Scientist: The target is Gep4, a mitochondrial phosphatidylglycerophosphatase from fungi. Where does this nanobody sit on it?

Target: MNISGTLNTLRLLYNPSLCKPSLVVPTFNDLPIPIHDSIKAVVLDKDNCIAFPHDDKIWPDYLQHWETLRSKYSNKALLIVSNTAGSNSDKDYSQAKLLEDKTGIPVLRHSTKKPGCHNEILDYFYRNKTITNPKEVAVVGDRLFTDILMANLMGSYGVWIRDGVKVSANPLSKFEKKLYNFLGF

Starting nanobody: DVQLVESGGGLVQPGGSLRLSCAASGFTFSNSGMGWFRQAPGKEREFIGAISGTGSKIYYAVSEKGRFTISRDNSKNTLYLQMNSLRPEDTAVYYCAADDFSIAMTEESDYDYWGQGTLVTVSS

Colleague: The modelled site includes target Lys97, Glu100, Asp101 and Tyr124 on helices, with Asn75, Lys76 and Gly104 through Arg109 in loops. All structures and outcomes here are predictions, with no binder made or measured. Numbering runs sequentially along each chain, and each step is compared with the parent, the best design so far.

Scientist: What about aspartate in place of Ser30 in the binder's CDR1, with tyrosine in place of Ser102 in CDR3?

Colleague: Ser30 grazes target Lys97, while Ser102 rests against it and has a backbone hydrogen bond with target Glu100. Predicted affinity falls sharply. No reliable pose emerges, and neither replacement can be blamed alone.

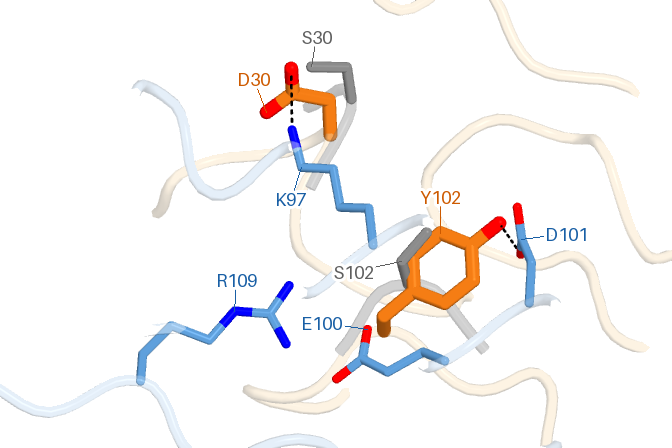
Binder aspartate in place of Ser30 and tyrosine in place of Ser102, with old side chains gray, new ones orange, and target Lys97, Glu100, Asp101 and Arg109 blue. Here and below, any dashes link polar atoms that lie close in one sampled model; only those that persist from model to model count as bonds in the text.

Scientist: And glutamate in place of Asn31 in CDR1, with glutamine in place of Asp99 in CDR3?

Colleague: Asn31 lies against target Lys97 and hydrogen-bonds to it; Asp99 has no consistent partner. The pair is expected to reduce affinity greatly. The binder's placement is uncertain, as is each replacement's share.

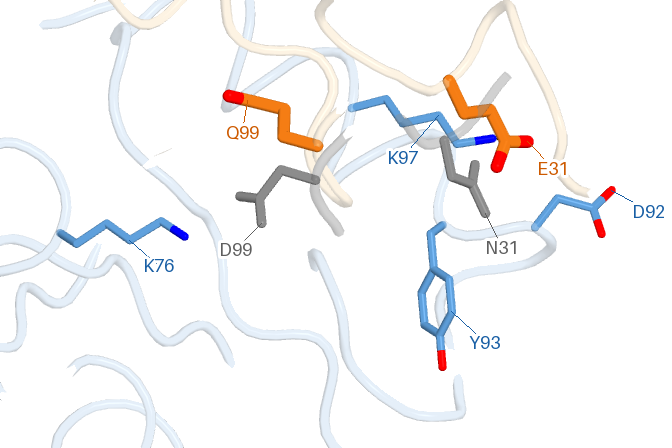
Binder glutamate in place of Asn31 and glutamine in place of Asp99, with target Lys76 and Lys97.

Scientist: How about tyrosine in place of Asn31, with tryptophan in place of Asp112 in CDR3?

Colleague: Asn31 bonds to target Lys97, and Asp112 only brushes target Lys76. This step is predicted to destabilize the complex severely. Without a dependable pose, the contacts cannot say which ring is responsible.

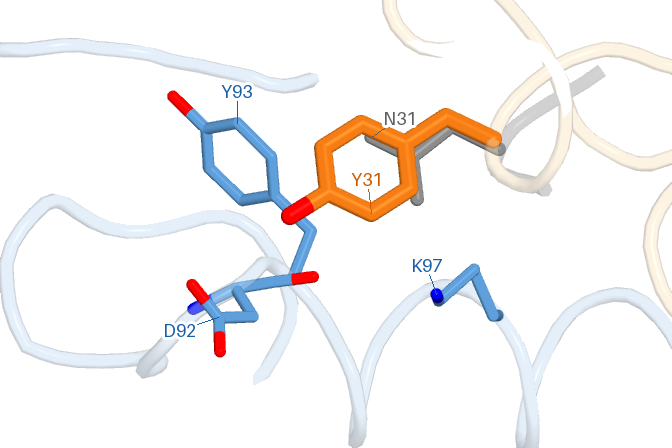
Binder tyrosine in place of Asn31, with target Tyr93 and Lys97.

Scientist: What does glycine in place of Asn31 do alone?

Colleague: It removes the amide that meets target Lys97, and predicted affinity falls. The new contacts are unclear, but losing that hydrogen bond is a plausible cause.

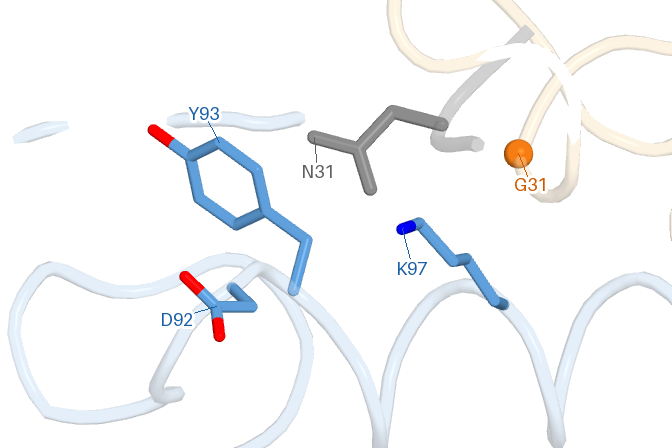
Binder glycine in place of Asn31, with target Tyr93 and Lys97.

Scientist: And arginine in place of Ser102?

Colleague: The serine contacts target Lys97 and Glu100. Arginine is expected to reduce affinity sharply. No convincing pose results, but since tyrosine also features in a steep loss, space here may be tight.

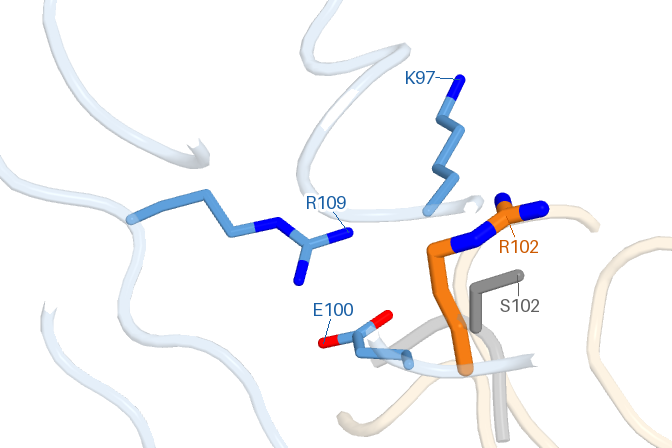
Binder arginine in place of Ser102, with target Lys97, Glu100 and Arg109.

Scientist: In CDR2, what about tyrosine in place of Lys57?

Colleague: The lysine just reaches target Asp101. Predicted affinity falls steeply. The pose is unresolved, though a positive charge near that carboxylate may matter despite the light contact.

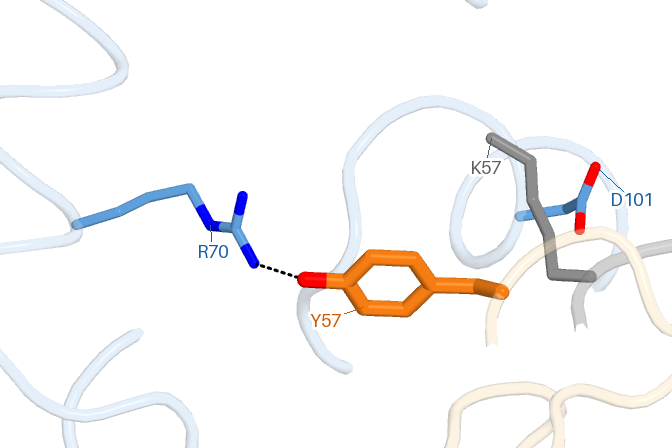
Binder tyrosine in place of Lys57, with target Arg70 and Asp101.

Scientist: How does arginine in place of Asn31 fare?

Colleague: Giving up asparagine's bond to target Lys97 this way is predicted to destabilize the complex greatly. No new contacts can be trusted. Added bulk and charge repulsion from Lys97 might explain why it costs more than glycine.

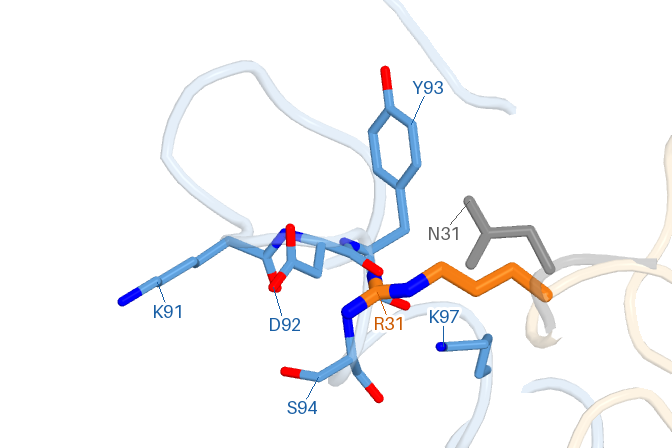
Binder arginine in place of Asn31, overlaid on the parent's pose, with target Asp92, Tyr93 and Lys97.

Scientist: And valine in place of Lys57?

Colleague: Again the lysine skimming target Asp101 goes, and predicted affinity falls. The placement is doubtful, but valine, like tyrosine, lacks the charge that probably helps here.

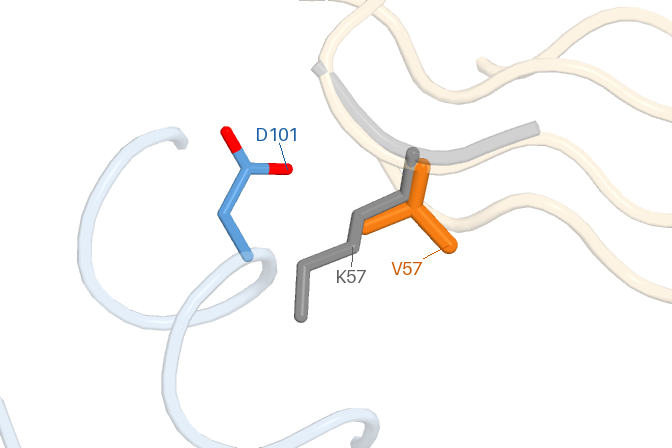
Binder valine in place of Lys57, with target Asp101.

Scientist: What about glycine in place of Ser30?

Colleague: Ser30 has only a glancing contact with target Lys97. The replacement is expected to reduce affinity. There is no firm pose to explain why; glycine may loosen CDR1.

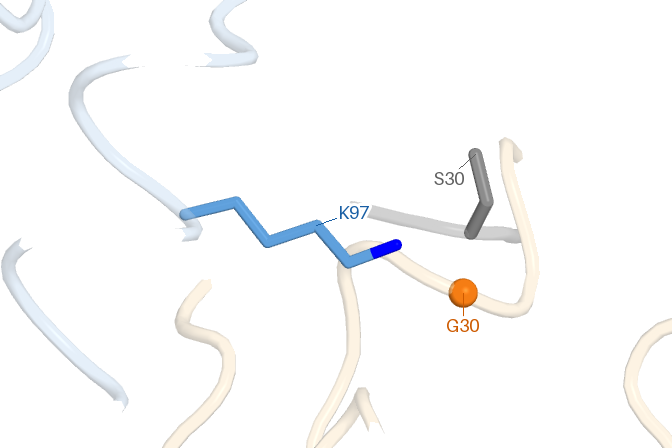
Binder glycine in place of Ser30, with target Lys97.

Scientist: And tyrosine in place of Ser56, in CDR2?

Colleague: Ser56 hydrogen-bonds to target Asp101. Predicted affinity is essentially unchanged, so the starting design remains the parent. Tyrosine hardly meets Asp101, and binder Asn31 loses its packing against target Lys97. However, binder Ser52 now bonds to Asp101 and binder Thr54 leans on it, which may compensate.

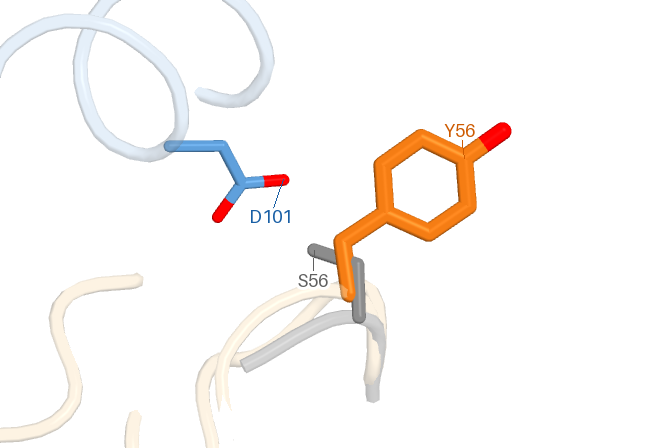
Binder tyrosine in place of Ser56, with target Asp101.

Scientist: In CDR3, what about tyrosine in place of Phe101, with valine in place of Ile103?

Colleague: Phe101 lies against target Glu100, Pro106, Val107 and Tyr124, and Ile103 against target Glu100 and Gly104 through Pro106. Predicted affinity rises sharply, and this becomes the parent. Valine keeps isoleucine's partners, while tyrosine trades Glu100 for target Arg109. Binder Thr54 takes over from Asn31 in packing against target Lys97, and binder Met105 gains contact with target Asn75 and Pro106. The hydroxyl may suit the patch's polar edge, but this step cannot separate the two replacements.

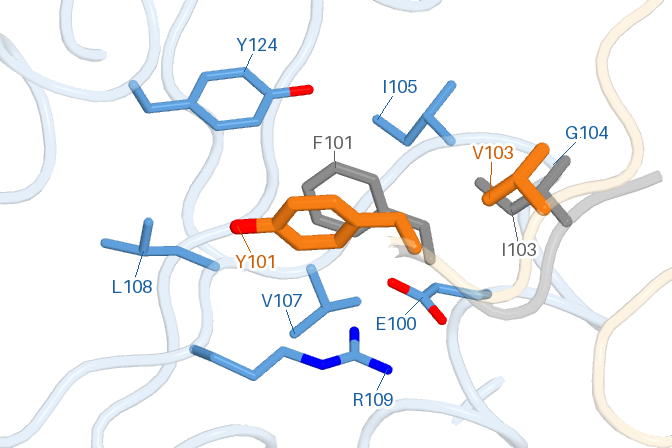
Binder tyrosine in place of Phe101 and valine in place of Ile103, with target Glu100, Ile105, Arg109 and Tyr124.

Scientist: What does arginine in place of Lys57 do?

Colleague: In this parent, the lysine rests on target Asp101. Arginine is predicted to destabilize the complex. It hydrogen-bonds to the backbone of target Asp101 and Lys102 but approaches target Arg70, while binder Thr54 and Ser102 lose their packing against target Lys97. Repulsion and lost packing may outweigh the added bonds.

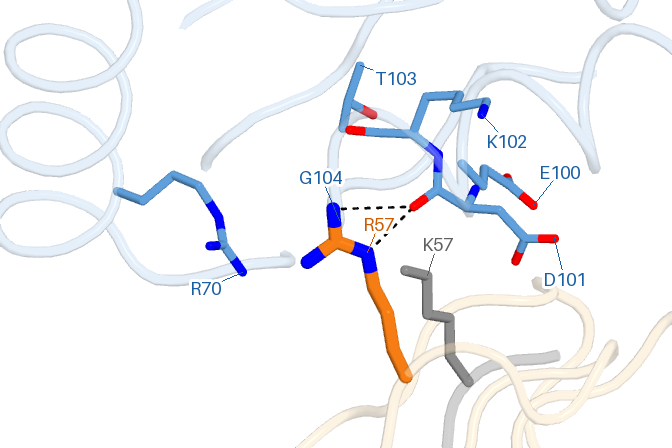
Binder arginine in place of Lys57, with target Arg70, Asp101 and Lys102.

Scientist: And threonine in place of Met105, in CDR3?

Colleague: Methionine spans target Asn75, Lys76 and Pro106. Predicted affinity falls. Threonine merely brushes Asn75 and is probably too short to cover that surface.

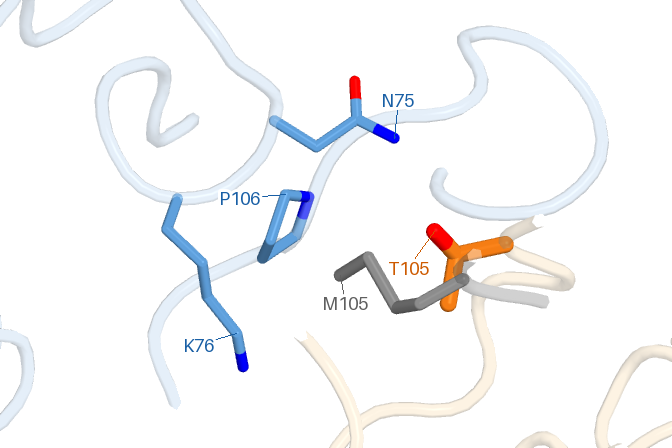
Binder threonine in place of Met105, with target Asn75, Lys76 and Pro106.

Scientist: How about phenylalanine in place of Tyr101, keeping Val103?

Colleague: The tyrosine contacts target Pro106, Val107, Arg109 and Tyr124. Removing its hydroxyl is expected to reduce affinity greatly. The ring regains target Glu100 but leaves Val107 and Arg109. Binder Thr54 and Met105 also lose packing, although binder Asp112 gains a salt bridge to target Lys76. This isolates tyrosine's importance: its hydroxyl may hold the ring toward Arg109.

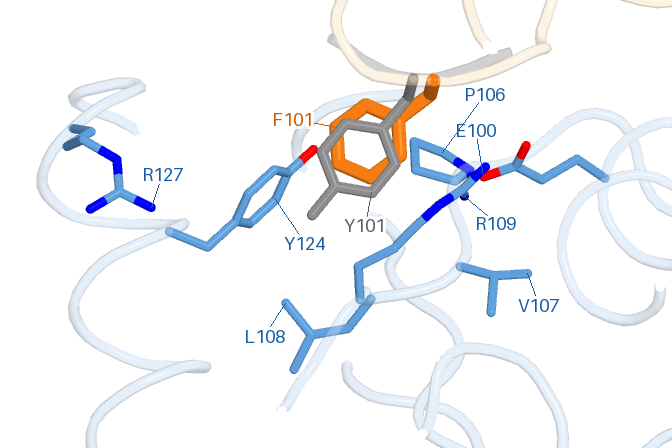
Binder phenylalanine in place of Tyr101, with target Pro106, Val107, Arg109 and Tyr124.

Scientist: What about lysine in place of Ser56?

Colleague: The serine still hydrogen-bonds to target Asp101. Lysine is expected to enhance affinity and is carried forward. It scarcely contacts Asp101, which bonds to binder Ser52 instead. Tyrosine produces that same handover without a gain in the earlier parent, so the benefit may come from longer-range charge attraction.

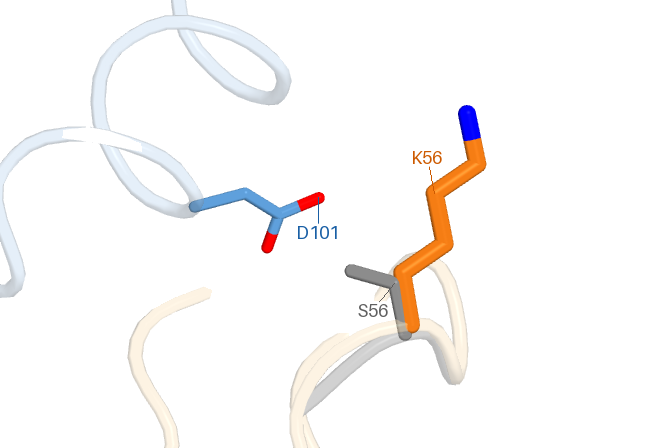
Binder lysine in place of Ser56, with target Asp101.

Scientist: And tryptophan in place of Met105?

Colleague: Methionine covers target Asn75, Lys76 and Pro106. Tryptophan is predicted to stabilize the complex and joins the parent. It keeps those partners, while binder Asp110 gains a hydrogen bond to Asn75 and binder Ser30 a backbone one with target Lys97. The broad ring probably fills this surface better, consistent with the loss on shortening to threonine.

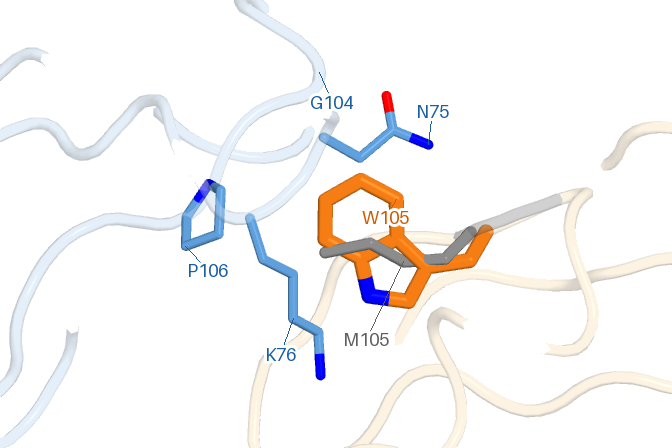
Binder tryptophan in place of Met105, with target Asn75, Lys76 and Pro106.

Scientist: What does glutamate in place of Asp99 do?

Colleague: In this parent, Asp99 forms a salt bridge with target Lys76. Predicted affinity falls, so aspartate stays. Glutamate only grazes Lys76, and binder Ser30 loses its backbone bond with target Lys97. The extra carbon probably misplaces the charge.

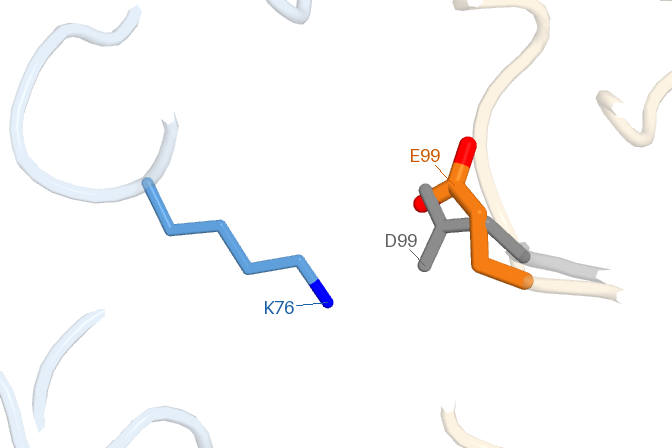
Binder glutamate in place of Asp99, with target Lys76.

Scientist: Which design comes out best?

Colleague: The one carrying Lys56, Tyr101, Val103 and Trp105. Its predicted affinity is far above the start's, and its interface is modelled with confidence.

Its sequence: DVQLVESGGGLVQPGGSLRLSCAASGFTFSNSGMGWFRQAPGKEREFIGAISGTGKKIYYAVSEKGRFTISRDNSKNTLYLQMNSLRPEDTAVYYCAADDYSVAWTEESDYDYWGQGTLVTVSS

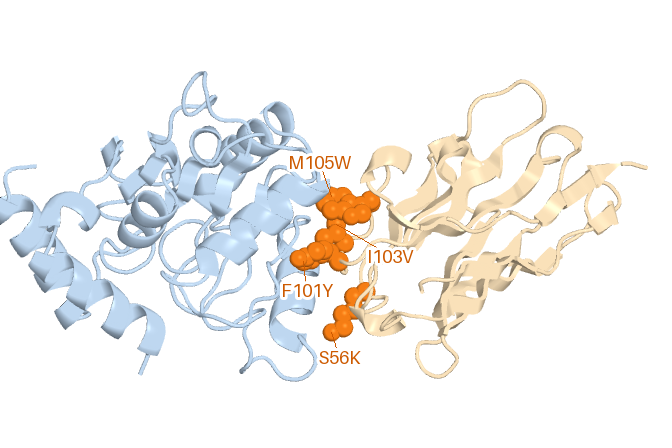
The whole final complex, with the target pale blue, the binder pale orange, and side chains that differ from the start as orange spheres.

Scientist: So what does this target want from a binder?

Colleague: The predictions favor a CDR3 that covers the surface around target Pro106: tyrosine at binder position 101 reaching target Arg109, a branched aliphatic residue at 103, and a large hydrophobic one at 105. Binder Asp99 and Asp112 form salt bridges with target Lys76, and binder Asp110 adds hydrogen bonds nearby.

Beside target Lys97, they favor small polar residues, namely binder Ser30, Asn31 and Ser102. Around target Asp101, they favor hydrogen bonds from binder Ser52 and Thr54, with lysines at 56 and 57.

On the binder, they disfavor glycine at 30 or 31, bulk at 31 or 102, and a short side chain at 105. Even conservative replacements can lower predicted affinity, as with arginine at 57, glutamate at 99 and phenylalanine at 101.